Nanobody design against a helical face of a DUF982 protein

The chemical problem at this site was to cover a largely helical surface on which leucine and alanine side chains lay among polar and charged groups. Burying nonpolar surface is usually favorable, but a polar group buried along with it generally needs a partner to replace the water it loses. The target was a DUF982 domain-containing protein from the Rhizobium/Agrobacterium group, possibly a single domain of it, and the binder was a 120-residue nanobody. Every structure and binding outcome here was predicted by a model, and none was measured.

Target sequence: MHPNEIPKPTEIEWQPVMVTFPDGRVHKICGPLEAFEVLSCEPEDKLYLNAKLCCRLAMERKMSADKARLAFIAATLERMLKVV

Starting nanobody: QVQLQESGGGLVQPGGSLRLSCAASGLISDMTITSWYRQAPGKERELVATTVSAGNLTQYADSVKGRFTISRDNAKNTVSLQMNSLKPEDTAVYYCNLDDFRGGTVDDYWGQGTQVTVSS

This is the structural model for those sequences.
Amino acid sequence: MHPNEIPKPTEIEWQPVMVTFPDGRVHKICGPLEAFEVLSCEPEDKLYLNAKLCCRLAMERKMSADKARLAFIAATLERMLKVV
Amino acid sequence: QVQLQESGGGLVQPGGSLRLSCAASGLISDMTITSWYRQAPGKERELVATTVSAGNLTQYADSVKGRFTISRDNAKNTVSLQMNSLKPEDTAVYYCNLDDFRGGTVDDYWGQGTQVTVSS
Repeated sequence: MHPNEIPKPTEIEWQPVMVTFPDGRVHKICGPLEAFEVLSCEPEDKLYLNAKLCCRLAMERKMSADKARLAFIAATLERMLKVV
Repeated sequence: QVQLQESGGGLVQPGGSLRLSCAASGLISDMTITSWYRQAPGKERELVATTVSAGNLTQYADSVKGRFTISRDNAKNTVSLQMNSLKPEDTAVYYCNLDDFRGGTVDDYWGQGTQVTVSS
């Protein structure tokens, strides 16, 4: 990314989060788009809804990527998350 | 209809400590993200510390890890930032930010800011 360009929503990244799916597969989630997609594949949950909203706001630049990452971790902590 | 009021800023010598408080008035939900930001003169506002009510998680900027601690008091609707081992680089206006989640929407609130100055 050039220093003077605004990154596209798909280019927004954060420190990776390792997520274990219910079937045992592990995915490396590197930004709010991937996080939104992962949560969209799960059954509806209050925390997942909030985390998806944070991810969308981060992609719209209305919330920091770091804050959205923490919301994603909070939503997945007890169900899917393996943090390295 | 939430209002945030920061307090606890001031002038302190390097190595000193300050405790900032952010008091929320009004009704807030049990699902919130509260953050402290700071903005130094001539610099962009940066995220300093965040706490999420779910899971009681916290996160800090690298520049403040080990020196700053964010904490919540749900009974008083207050979030605090304990700042130890202060450095001149910590000089900034500190802002409290609250995101309150309400069934698929989020309400975003900001305080007016409190000045922290670290100088001999």

Residues are numbered sequentially along each chain, without an antibody numbering scheme, and all edits were to the binder. Each mutant was built on, and compared with, the best design so far, called the template.

The first mutant, I33K+L57N, was predicted to impair binding severely. In the template, CDR1 residue I33 lay against target K67, and CDR2 residue L57 covered target L70, I73, A74 and L77. The mutant could not be placed confidently. Putting a positive charge beside a lysine and an amide on a nonpolar patch could each have been costly.

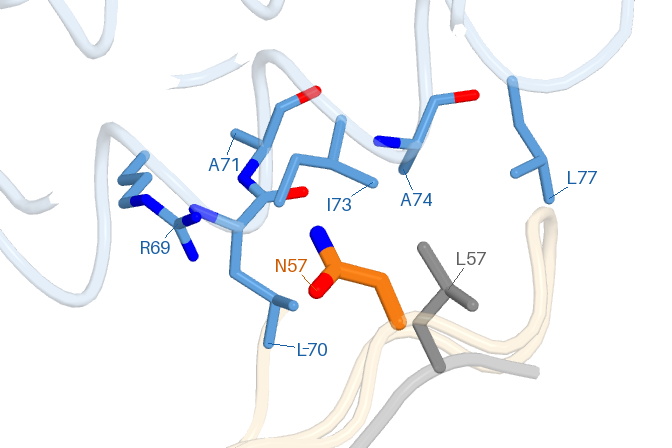
L57N near target L70, I73, A74 and L77, overlaid on the earlier pose, with the old side chain gray, the new one orange and target residues blue. Only one of the repeated predictions is pictured each time, with dashes for its possible hydrogen bonds; only those that persist from model to model count as bonds in the text.

With M31L+V52S, the modelled interaction got much weaker. M31 in CDR1 had rested on target L47 and N50, and V52 in CDR2 on target L70, but no reliable pose remained. Branched leucine may have fitted less well than flexible methionine, or serine may have been too small and polar for the leucine it faced.

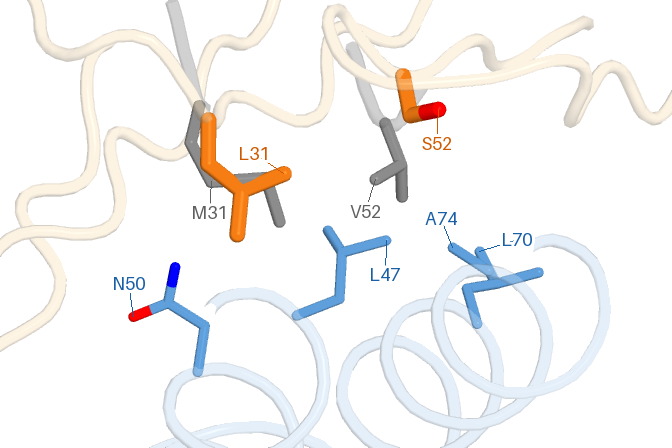
M31L+V52S with target L47, N50, L70 and A74.

T105I left predicted binding about the same, and the template was retained. Threonine and isoleucine alike only grazed target L53, so the added hydrophobicity at this CDR3 position apparently had little to work on.

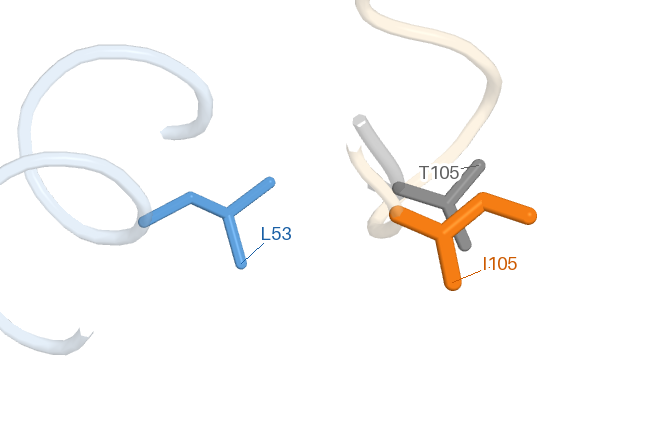
T105I beside target L53.

N97W+G103F was far less likely to bind, by the model. In CDR3, N97 had hydrogen-bonded to target K67, while G103 had only skimmed target L49. The mutant's placement was uncertain. Tryptophan removed an amide oxygen suited to the lysine, and either new ring could have crowded the interface.

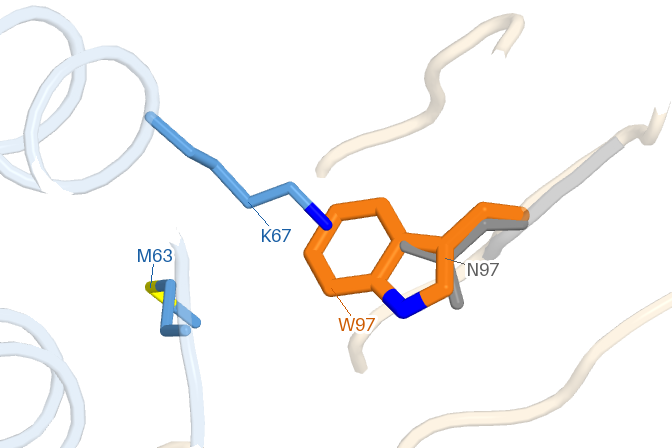
N97W near target M63 and K67, overlaid on the earlier pose.

For L57N+F101Y, the predicted effect was strongly negative. Binder L57 had covered the patch around target L70, and F101 in CDR3 had sat on target N50, L53 and C54. No dependable pose emerged. Both edits brought polar groups into packed positions, and although L57N had now appeared in two poor mutants, neither isolated it.

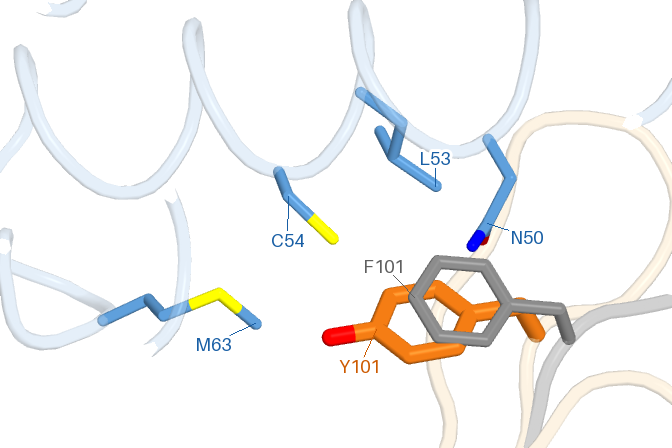
F101Y with target N50, L53, C54 and M63.

D99E made the modelled interaction stronger, and this mutant became the template. The CDR3 salt bridge to target K67 persisted, and the backbones of binder G103 and G104 gained hydrogen bonds to target N50. Glutamate's extra methylene may have let the loop settle against the asparagine while still reaching the lysine.

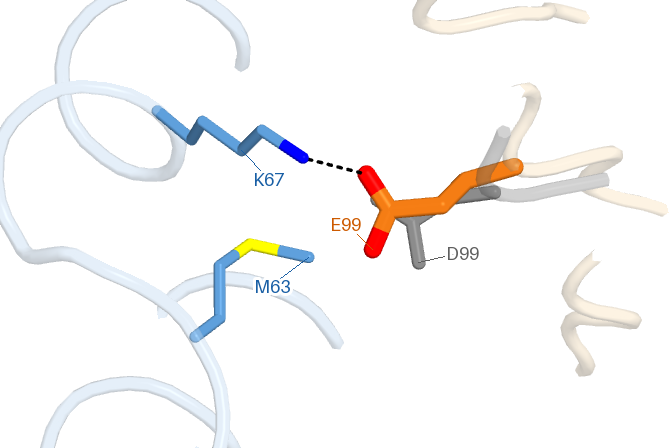
D99E with target M63 and K67.

D30E+V106W had a large negative predicted effect. In CDR1, D30 had been only loosely near target K46, L47 and N50, whereas E30 packed against K46 and formed a salt bridge with it. In CDR3, V106 had touched target L53, but W106 lay on target L57 instead, and binder G103 lost its hydrogen bond to N50. The bulky indole may have displaced the loop, at a cost the new salt bridge did not cover.

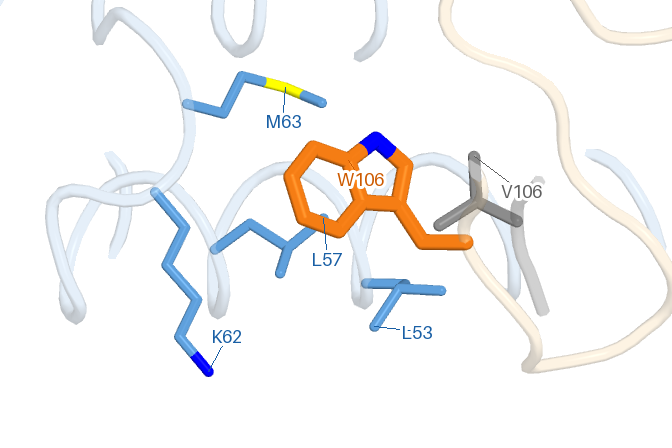
V106W with target L53, L57, K62 and M63.

The modelled interaction weakened sharply with T58I+F101H. T58 in CDR2 had made only marginal contact with target L70, while F101 had been seated on target N50, L53 and C54. The model could not settle on a pose. The more polar histidine was the likelier cause, given its closer involvement, but it was not tested alone.

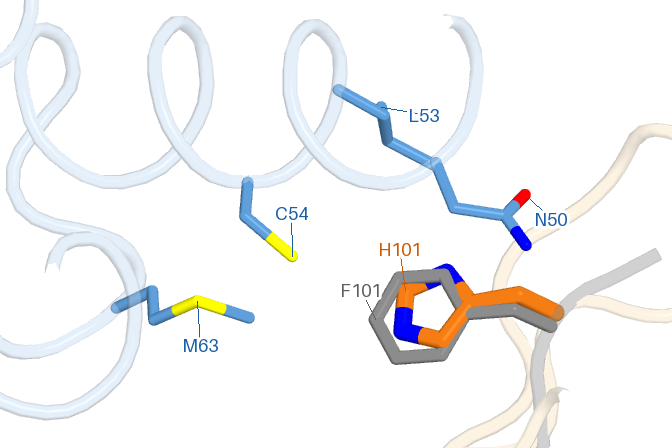
F101H near target N50, L53, C54 and M63, overlaid on the earlier pose.

N97W+R102M was predicted to impair binding greatly. It gave up the hydrogen bond from N97 to target K67, along with a CDR3 arginine that scarcely reached target N50, and yielded no trustworthy pose. The recurrence suggested that tryptophan fitted poorly beside the lysine, though it had a companion edit each time.

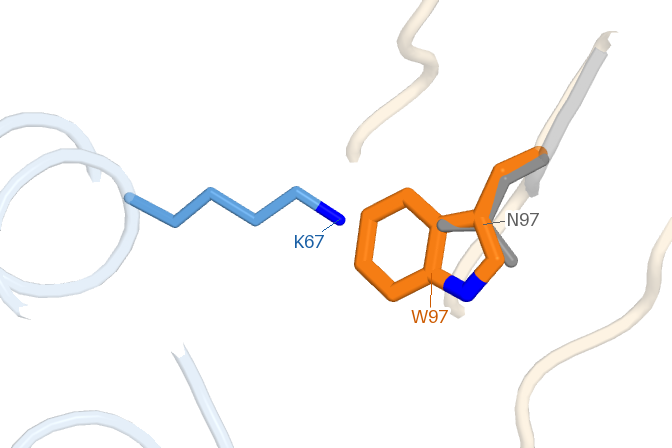
N97W near target K67, overlaid on the earlier pose.

T50D made the nanobody much less likely to bind, by the model. T50 in CDR2 had leaned on target L70, and this edit alone was enough to lose a confident placement. Burying a carboxylate against leucine was probably expensive, even with target K67 nearby.

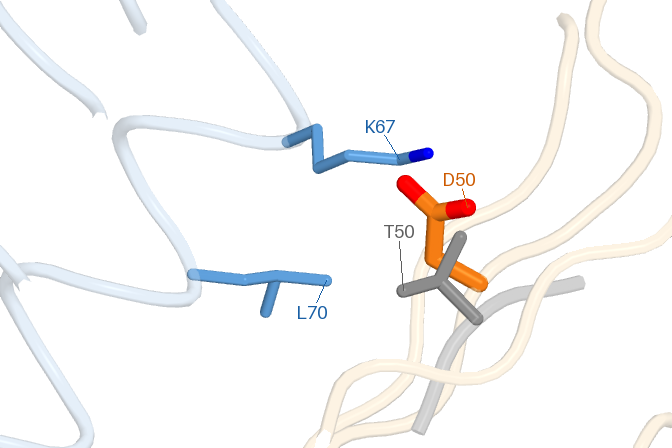
T50D with target K67 and L70.

The predicted effect of R102P+G104F was heavily negative. R102 had been peripheral to target N50, but the G104 backbone had hydrogen-bonded to it, and the mutant had no well-defined pose. Introducing proline and removing glycine both restrict a backbone, so CDR3 may have been unable to make the same turn.

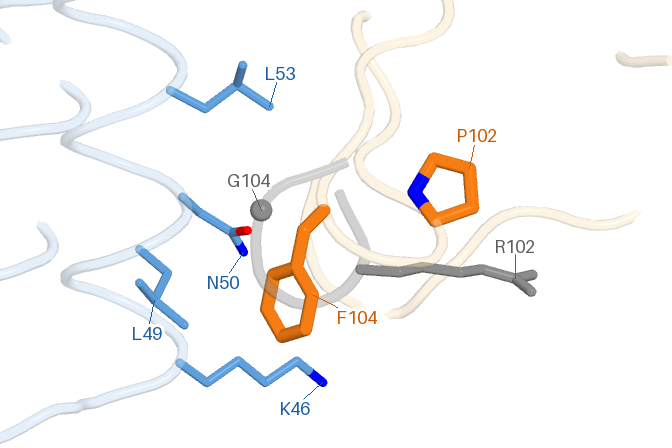
R102P+G104F with target K46, L49, N50 and L53.

F101V gave a weaker modelled interaction. Valine kept contact with target N50 and C54 but lost L53, and binder G104 lost its hydrogen bond to N50. New packing of binder I33 on target M63 and binder V106 on target L57 did not compensate. Valine was perhaps too short to fill the space left by the ring.

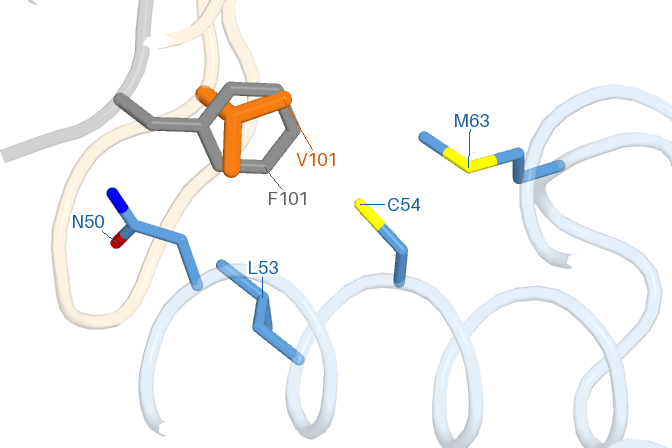
F101V with target N50, L53, C54 and M63.

A54V+F101L was predicted to improve binding, and both edits entered the template. In CDR2, V54 kept alanine's contact with target L47 and added target A74, while binder M31 gained target A71. Like valine before it, L101 touched target N50 and C54 without L53, and the G104 hydrogen bond again disappeared. Its contacts therefore did not explain the different outcome. Leucine's greater length, the extra packing by V54, or both may have been responsible.

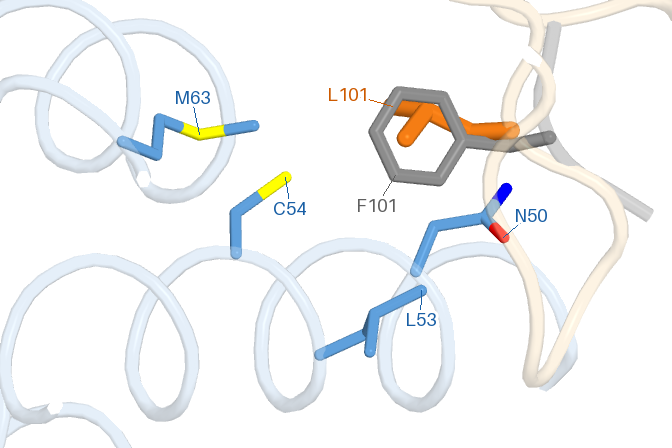
F101L with target N50, L53, C54 and M63.

With G103S, binding became far less likely, by the model. Glycine's backbone hydrogen bond to target N50 was lost, and serine merely brushed target K46 and N50. Binder D30 gained a salt bridge to K46, which again failed to offset the loss. The turn probably needed a conformation, or a close approach, that only glycine readily allowed.

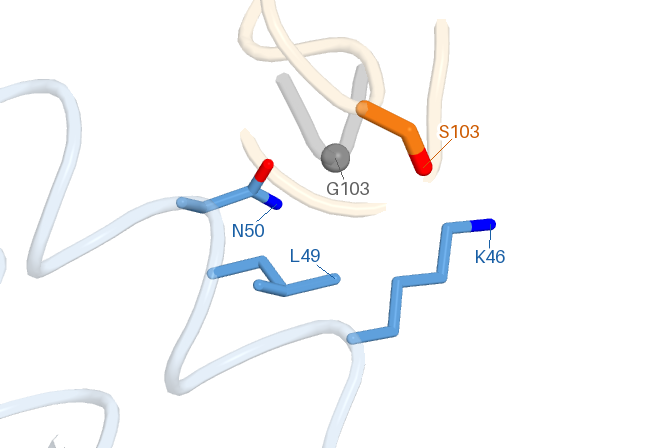
G103S with target K46, L49 and N50.

L57V+T58A had a positive predicted effect and became the template. Binder L57 had covered target L70, I73 and A74; valine kept L70 and A74, and position 58 stayed at the fringe of L70. Binder M31 picked up target L47, V52 reached target A74, and the G55 backbone hydrogen-bonded to target E78. Meanwhile, binder I33 and the binder's own L47 lost contact with target K67. The smaller side chains may have let CDR2 sit closer to the helix, though neither edit could be credited alone.

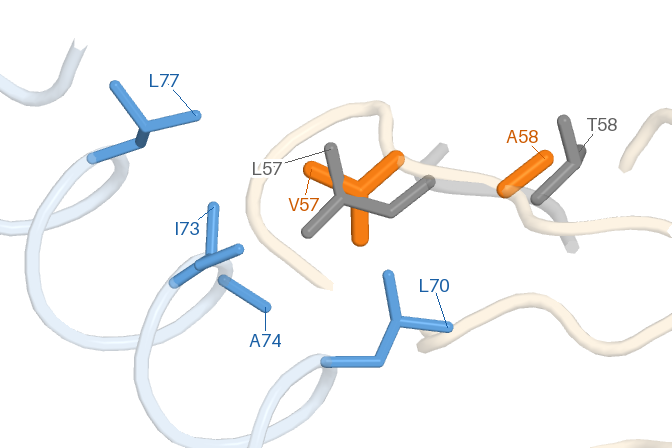
L57V+T58A with target L70, I73, A74 and L77.

D30E+T32N made no appreciable difference to predicted binding and was not carried forward. Neither CDR1 position had a persistent target contact in the template. Afterwards, E30 just reached target K46 and L47 and N32 stayed uninvolved, consistent with both lying outside the core interface.

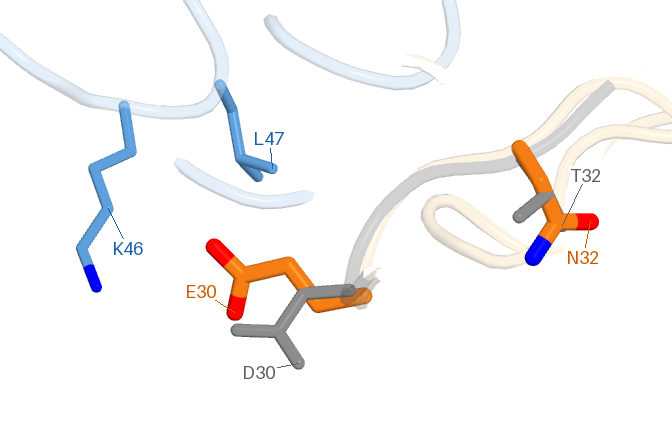
D30E+T32N with target K46 and L47.

The best design overall carried A54V+L57V+T58A+D99E+F101L. It had a confidently modelled interface and was far more likely to bind than the starting nanobody, by the model.

Final nanobody: QVQLQESGGGLVQPGGSLRLSCAASGLISDMTITSWYRQAPGKERELVATTVSVGNVAQYADSVKGRFTISRDNAKNTVSLQMNSLKPEDTAVYYCNLEDLRGGTVDDYWGQGTQVTVSS

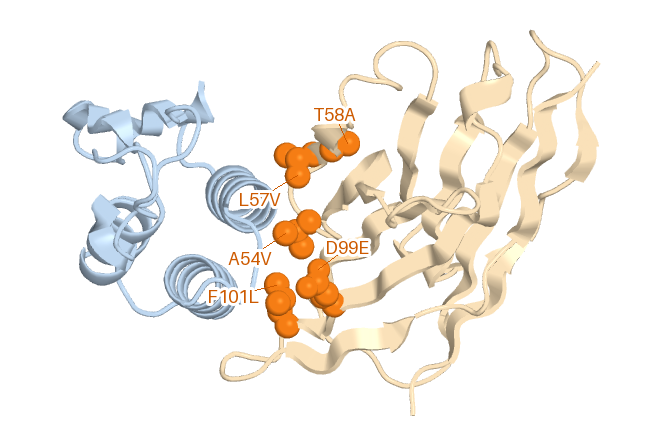
The final complex, with the target pale blue, the binder pale orange and the side chains that differ from the start as orange spheres.

For this target, the predictions favored compact, uncharged side chains over the patch at L70 and A74, supplied by binder T50, V52, V54 and V57. At its edges, binder Q59 hydrogen-bonded to the backbone of target D66, and the G55 backbone to target E78. Target K67 was best served by oxygen partners: a salt bridge from E99 and hydrogen bonds from S35 and framework Y37. On the neighboring helix, the favored arrangement had binder M31 on target L47 and N50, a sizeable nonpolar residue such as L101 on target N50 and C54, V106 on target L53 and L57, and glycine at 103 presenting its backbone to N50.

The clearest things to avoid, from single edits, were aspartate at binder position 50, serine at 103 and valine at 101. Paired edits also argued, less directly, against polar residues at binder positions 52, 57 and 101, lysine at 33, and large rings at 97, 103, 104 and 106. A salt bridge to target K46 was not predicted to make up for a disturbed CDR3.